# Minibinder design against a polymer-forming cytoskeletal protein

The target was a polymer-forming cytoskeletal protein from an uncultured spirochete.

Target sequence: MKVLSFEPPEPFATQIGQSVILNGKLRSNLPLSLRCTLRGSIEGTFVRIERSAHIEANSCTVQNAVIAGCFTGRIKAVDSLVFLPSSHISADIYTARLQIIEGATFEGGIEMPGFSATDDVTGTSH

Starting binder sequence: GPKYKKEELSVVRKGDIHIIHYYPEDEKGKFLEVEAIIPAIDDKKELKRTTEKLLSGIKPLFPQN

Modelled complex:
């Protein structure tokens, strides 16, 4: 395997190029590579937000996302979310698995399902 | 490689909304839907030309087997 550990194995098949300025909504079950400027919402399965992309999404719901560009708003990546070193993210996020690679800029709230807040302050004495 | 069908729905009003669906001809269930707000243009041929230019960077490519 030649894929980096934080990148999804499937290559980006559908590209939305840098010349695209979209006010509206993207919906797809195709792997998406976004180089565009988008203001609106995204519904998909796998989305890579490329370095040149500027995404302002009040709702971005996907299974998996990899962010190398600029993202503002809210993102729900049900399975996994990866912030690459070039990324600039100002968003509330919800994801089962989060990887923030050194160099990424992130501000916002993080929610991860299945985490228990129950503390066990004495569990190490045995 | 797979070919695509494109369906376009236009509402000709201020802030026209275009919905463009890309479907591969040989794989059911795959799609790309783009809902875009395009500047209002009354002439249908000019609207189509403007829409194609604005969205020309969208290249639906489906993974090969």

All structures and binding effects described here are model predictions, not experimental measurements.

## 1. L61N

In terms of binding the target, L61N was predicted to make the binder superior to the starting design. In its loop, the binder's L61 had rested against target A13 and made a backbone hydrogen bond to T14. Asparagine kept that bond, lay against target F12 and hydrogen-bonded to the backbone of P11 and F12. An amide can pair with exposed backbone where leucine cannot, which probably outweighed the loss of a contact between binder V34 and target L26. This variant became the working design.

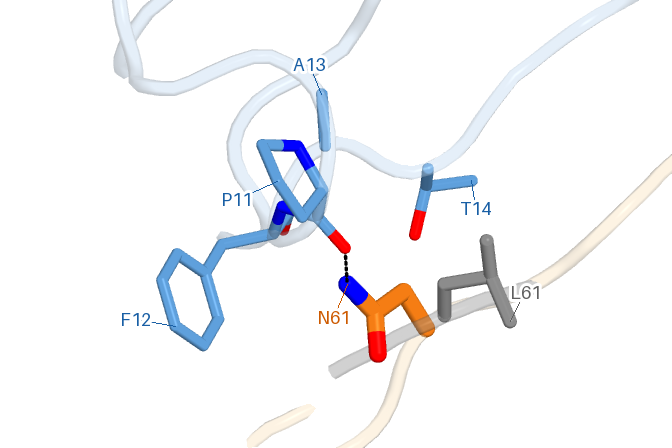
L61N near target P11, F12, A13 and T14, with the old side chain in gray, the new one in orange and target residues in blue. Each close-up shows one of several predicted models, with close polar atoms joined by dashes; the discussion ignores those that don't recur across predictions.

## 2. E33I

The E33I variant was computed to be about as good a binder as the working design. E33, in the binder's third strand, paired backbone to backbone with target R27, lay against it and formed a salt bridge with it. Isoleucine gave up the salt bridge but preserved the rest, suggesting that the charge pair added little or that a strand-favoring side chain made up for it. E33 was kept.

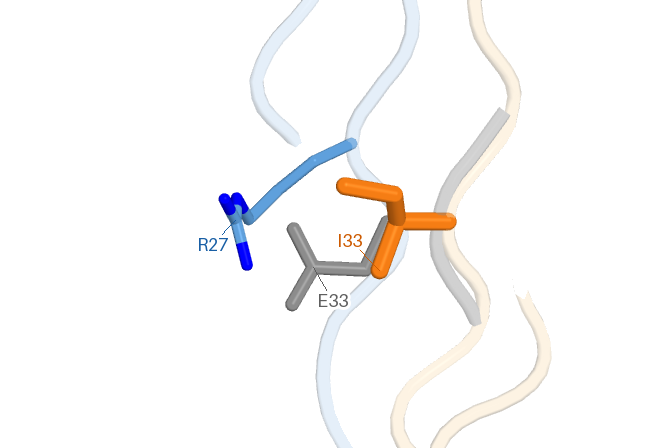
E33I beside target R27.

## 3. V34K

V34K sharply lowered the predicted affinity. The binder's V34, also in the third strand, had been in contact with target L22, and with lysine there the complex could not be modelled reliably. The likely cause was a long, charged side chain in a hydrophobic spot, where it would lose water without finding a partner. The valine stayed.

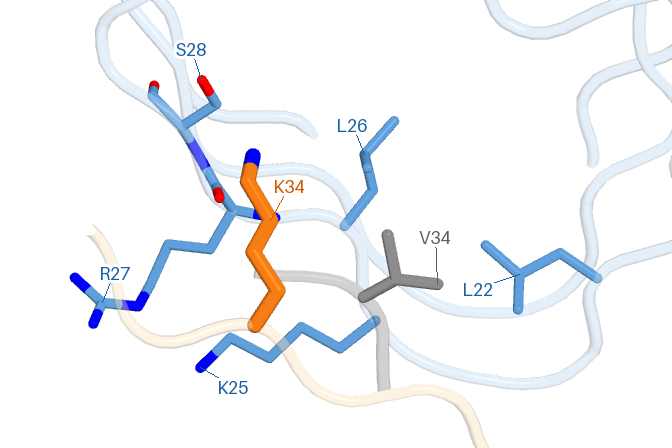
V34K overlaid on the earlier pose, with target L22, K25, L26, R27 and S28.

## 4. A36K

For the A36K variant, expected binding was far weaker than the working design's, and it was dropped. A36, further along the same binder strand, only grazed target L22 and N23, yet lysine left the binder without a dependable placement. Alternate residues of a strand point the same way, so A36 shared a face with V34 and probably had little room for bulk or charge.

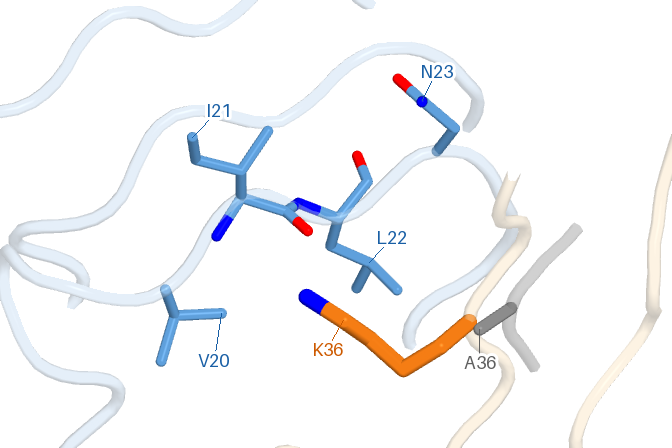
A36K overlaid on the earlier pose, with target V20, I21, L22 and N23.

## 5. F31E

With F31E applied, predicted binding to the target was greatly reduced. F31, in the binder loop leading into the third strand, lay across target R27, S28 and N29, with backbone hydrogen bonds to the latter two. Glutamate gave no trustworthy complex. A negative charge might seem to suit R27, but it apparently could not replace the ring's broad surface, and F31 was retained.

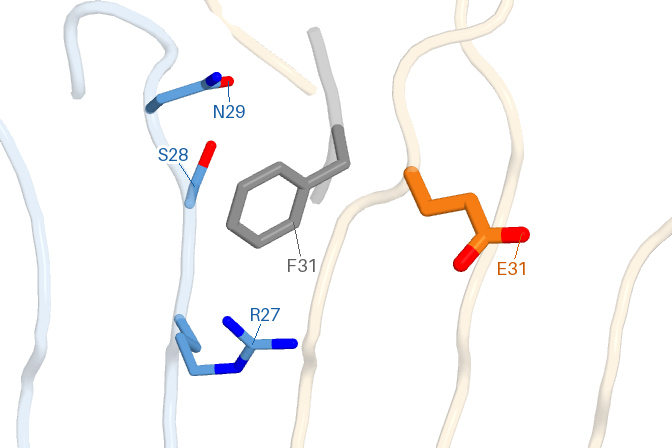
F31E overlaid on the earlier pose, with target R27, S28 and N29.

## 6. F31K

Under F31K, modelled binding was much worse. The binder's contacts with target R27, S28 and N29 again gave way to an uncertain placement. Repulsion from R27 may have contributed, but since both charges fared badly, loss of the phenylalanine was the simpler explanation. The working design was unchanged.

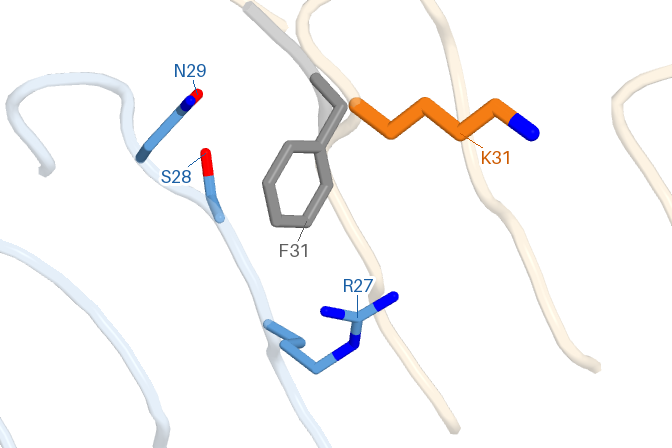
F31K overlaid on the earlier pose, with target R27, S28 and N29.

## 7. I37T

I37T left the binder roughly on par with the working design in predicted binding. The binder's I37 met target N23 through a hydrogen bond between their backbones, and threonine did the same. A main-chain contact can survive a smaller, more polar side chain, particularly one that is also at home in a strand. The substitution was not adopted.

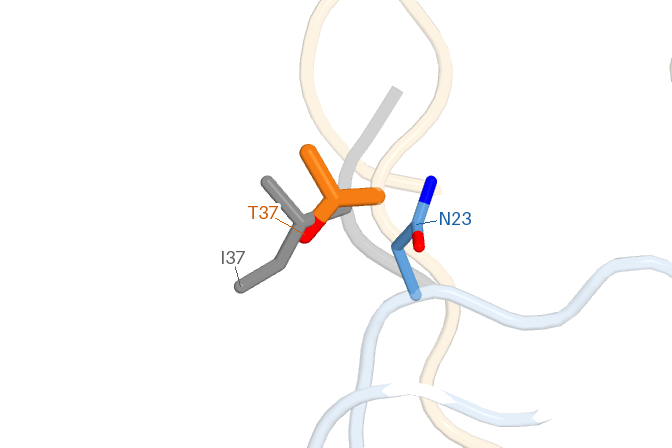
I37T beside target N23.

## 8. F31M + L32K

The F31M + L32K variant was predicted to be a far worse binder than the working design and was set aside. Binder F31 had covered target R27 to N29, and binder L32, in the third strand, had touched S28. No reliable arrangement emerged for the variant. Removing the ring and adding a charge on the face shared with V34 were both plausible causes, and this step could not separate them.

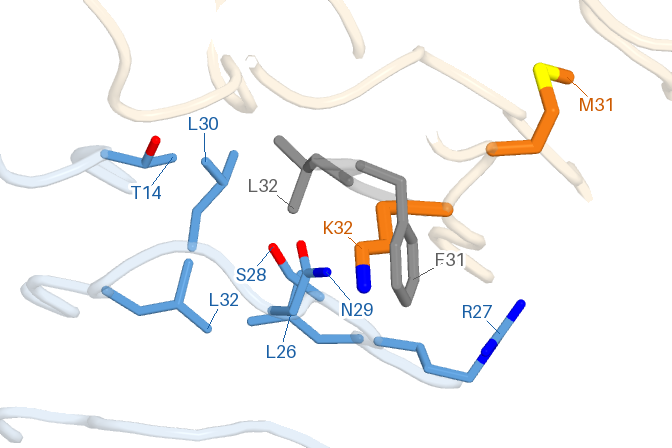
F31M + L32K overlaid on the earlier pose, with target T14, L26, R27, S28, N29, L30 and L32.

## 9. L32M

L32M kept the computed affinity about the same. Where the binder's leucine had touched target S28, the flexible methionine also reached T14, I16, L26 and L30. Those largely hydrophobic surroundings suited it chemically, but the wider contact brought no clear gain, so the leucine remained.

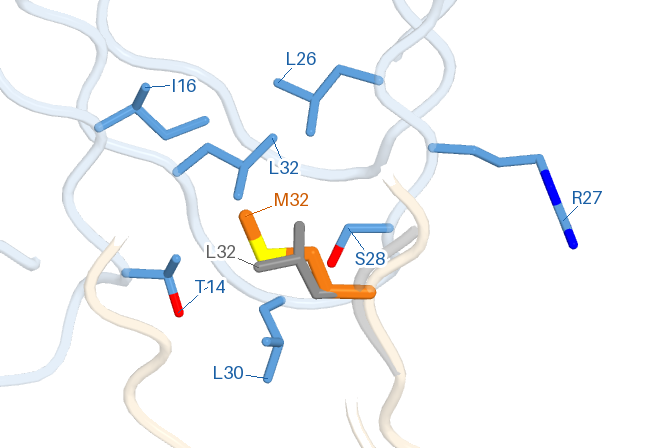
L32M among target T14, I16, L26, R27, S28, L30 and L32.

## 10. F62Y + P63I

For F62Y + P63I, expected binding was weaker than the working design's. In the binder's C-terminal loop, F62 had rested on target L30 and P63 had brushed it. Y62 instead made only glancing contact with target P11 and F12, while I63 had no consistent partner. Binder N61 also lost its hydrogen bond and packing with F12. The loop appeared to have shifted, though neither substitution could be singled out, and both were discarded.

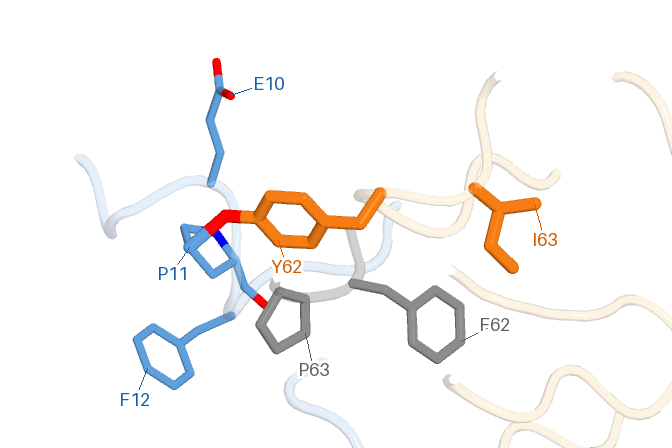
F62Y + P63I near target E10, P11 and F12, with the old binder overlaid on the new pose.

## 11. I37R

With I37R applied, predicted binding was essentially maintained. Arginine preserved the binder's backbone hydrogen bond to target N23 and added side-chain contact with that residue. Together with I37T, this suggested an exposed position where the main chain mattered most and even a large charged group could be accommodated. I37 stayed in place.

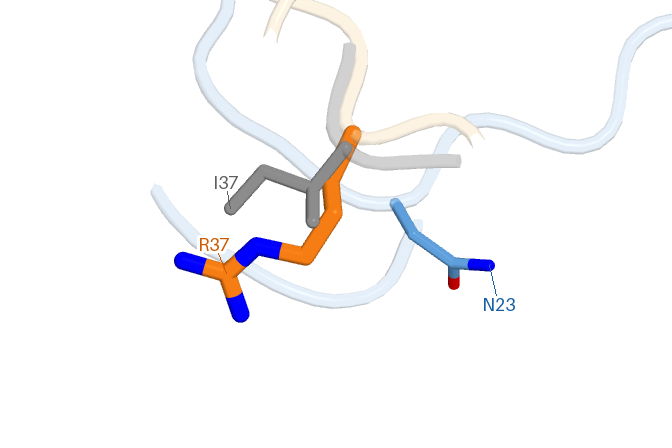
I37R beside target N23.

## 12. L32I + I58R

Under L32I + I58R, modelled binding was far worse. Binder L32 had contacted target S28, and I58, in the loop after the binder's helix, had sat against target I16. The variant had no well-defined position on the target. Arginine would be a poor partner for I16, but isoleucine's branching close to the backbone might also have fitted badly at 32. The cause remained open, and neither was carried forward.

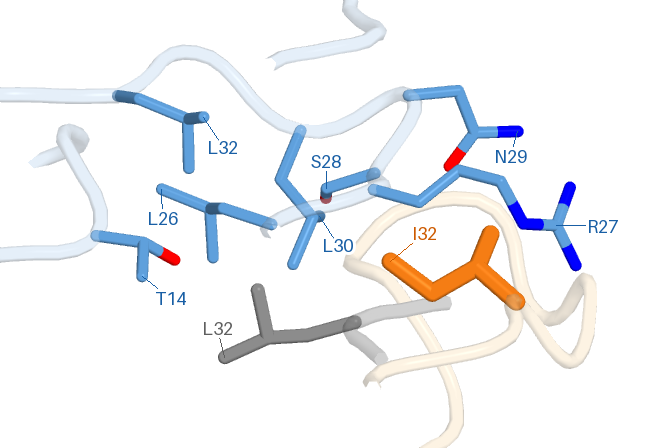
L32I from this pair, overlaid on the earlier pose, with target T14, L26, R27, S28, N29, L30 and L32.

## 13. F31L

F31L was predicted to make the binder far inferior to the working design. Although leucine kept the binder position hydrophobic, the model could no longer seat the binder with confidence. Alongside F31E and F31K, this implied that the surface formed by target R27, S28 and N29 called for the size or flatness of an aromatic ring. F31 was again retained.

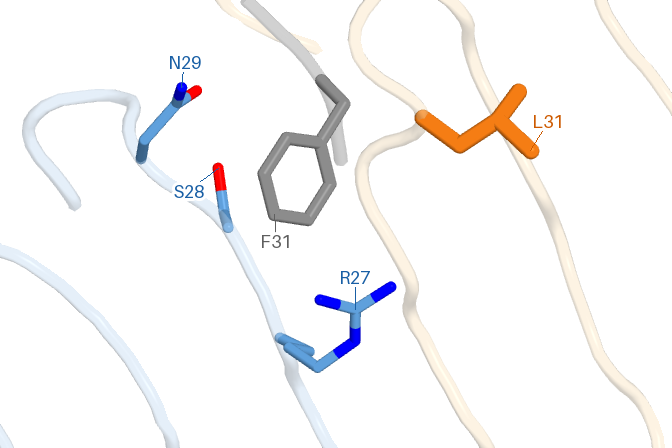
F31L overlaid on the earlier pose, with target R27, S28 and N29.

## 14. K30I

The K30I variant was computed to be a worse binder than the working design and was not kept. Lysine and isoleucine at this binder loop position both lay against target L30. Elsewhere, binder N61 lost its hydrogen bond to the backbone of target P11 and gained contact with A13. That rearrangement may have mattered, but the local contacts did not explain the decline.

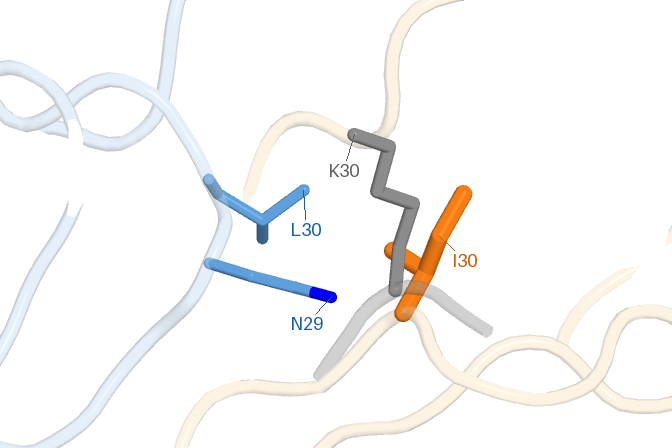
K30I near target N29 and L30.

## 15. K30P + F31M

K30P + F31M lowered the predicted affinity. The binder's K30 and F31 had together spanned target R27 to L30, whereas the variant's placement was too uncertain to assign contacts. Loss of the ring fitted the earlier results at 31, but proline could also have distorted the loop, so methionine's own effect remained unknown. The working design stood.

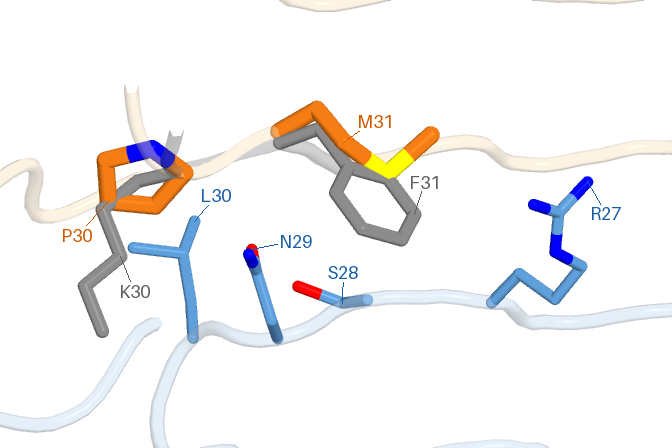
K30P + F31M near target R27, S28, N29 and L30.

## 16. L32E + I37S

For L32E + I37S, expected binding was far weaker than the working design's, and the pair was rejected. Binder L32 had touched target S28 and I37 had paired with the backbone of N23, but no credible complex was obtained for the variant. Since position 37 had tolerated threonine and arginine, a charge near the hydrophobic patch at 32 was the likelier cause, although serine was never tested alone.

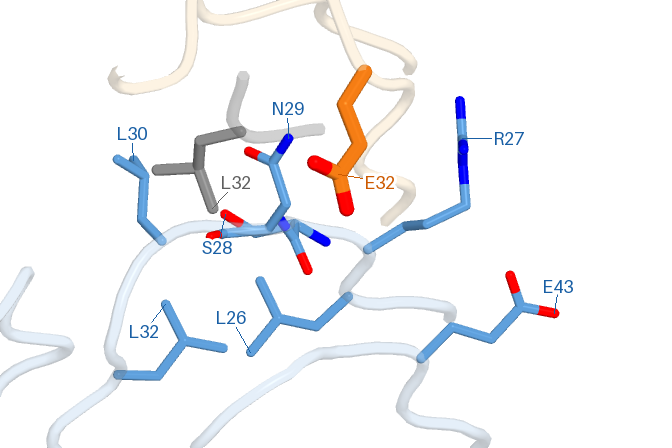
L32E from this pair, overlaid on the earlier pose, with target L26, R27, S28, N29, L30, L32 and E43.

## 17. P60V

With P60V applied, predicted binding was enhanced. P60, in the binder's C-terminal loop, had just brushed target T14, and valine lightly touched both T14 and L30. So small a change in contacts hardly explained the gain. Releasing proline's backbone constraint may have helped the neighboring K59 and N61 settle against the target. P60V joined L61N in the working design.

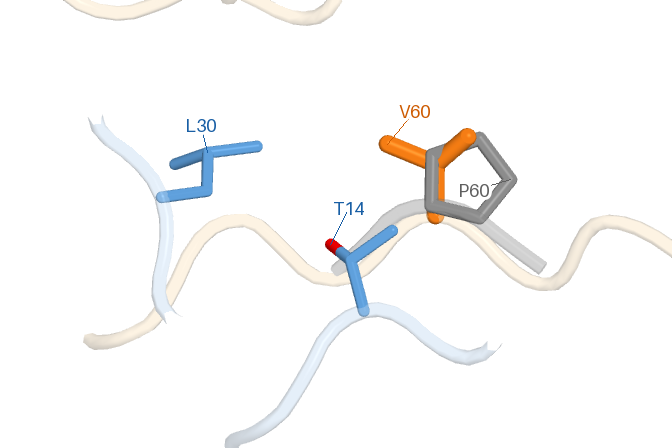
P60V near target T14 and L30.

## 18. E8K + L54F

Under E8K + L54F, modelled binding was far better. Position 8, in the binder's first strand, had no sustained target contact as either glutamate or lysine. In the binder's helix, L54 had only skimmed target V20 and I21, whereas F54 sat firmly against V20 and L22. Binder Y23 also gained a hydrogen bond to target R27, binder L32 met T14, and A36 closed onto L22.

A larger ring filling out the hydrophobic interface was the most direct interpretation, but an indirect or electrostatic contribution from E8K could not be excluded. Both substitutions entered the working design.

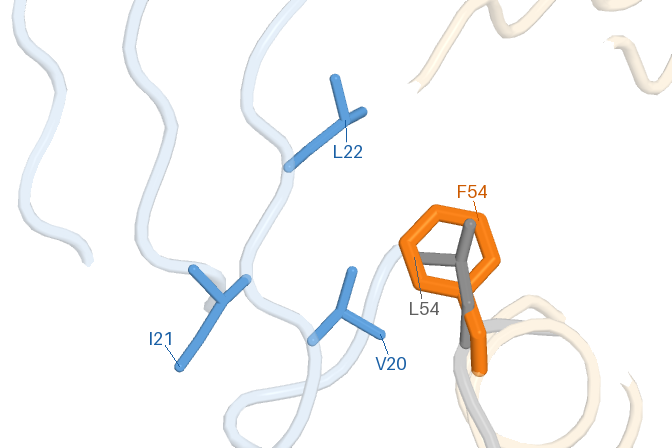
L54F from this pair, near target V20, I21 and L22.

## 19. I58L

I58L left predicted binding about level with that of the working design. In that design, the binder's I58 made only light contact with target Q15, I16 and V20. Leucine fitted more closely against I16 and V20, while binder L32 lost its contact with T14. These changes may have offset each other, and I58 was kept.

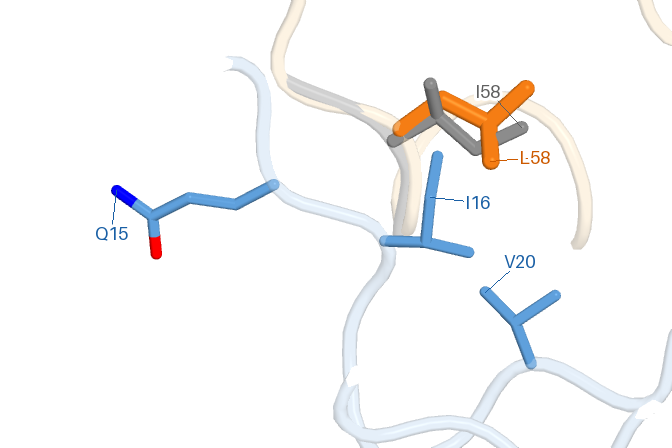
I58L near target Q15, I16 and V20.

## What this target wants from a binder

The best design came from step 18 and carried E8K + L54F + P60V + L61N. It was predicted to bind far better than the starting design, with a confidently modelled interface.

Final binder sequence: GPKYKKEKLSVVRKGDIHIIHYYPEDEKGKFLEVEAIIPAIDDKKELKRTTEKFLSGIKVNFPQN

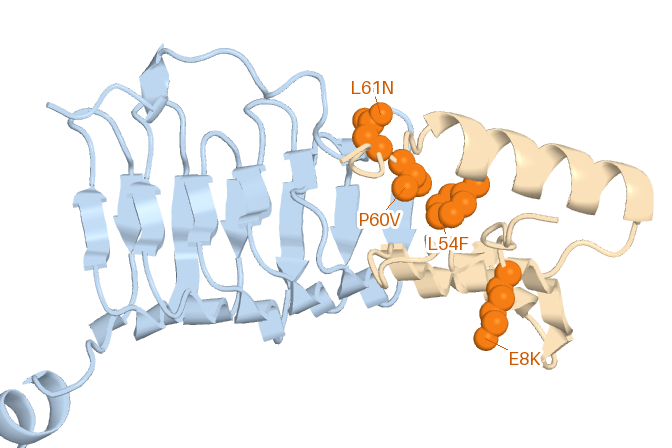
The final complex, with the target in pale blue, the binder in pale orange and the side chains that differ from the start as orange spheres.

The predictions favored a binder that paired with the target's backbone along two stretches. Binder E33, E35 and I37 ran along target R27, K25 and N23, while G57, K59 and N61 followed G17, Q15 and T14. Side chains at 33 and 37 were forgiving, and the salt bridge to R27 was dispensable.

Between those stretches, the predictions favored nonpolar side chains: valine at 34 and alanine at 36 against target L22, leucine or methionine at 32, and isoleucine or leucine at 58. Phenylalanine at 54 covered target V20 and L22, though its benefit was seen only together with E8K. In the loops, the preferred residues were phenylalanine at 31 over target R27 to N29, lysine at 30, valine at 60, and asparagine at 61 to hydrogen-bond with the target backbone around P11 to A13.

The predictions argued most strongly against replacing F31 with a nonaromatic residue (other aromatics were untested) and against lysine at 34 or 36. Charges at 32 or 58, and changes to F62 and P63, also looked unfavorable, but that evidence came only from paired substitutions.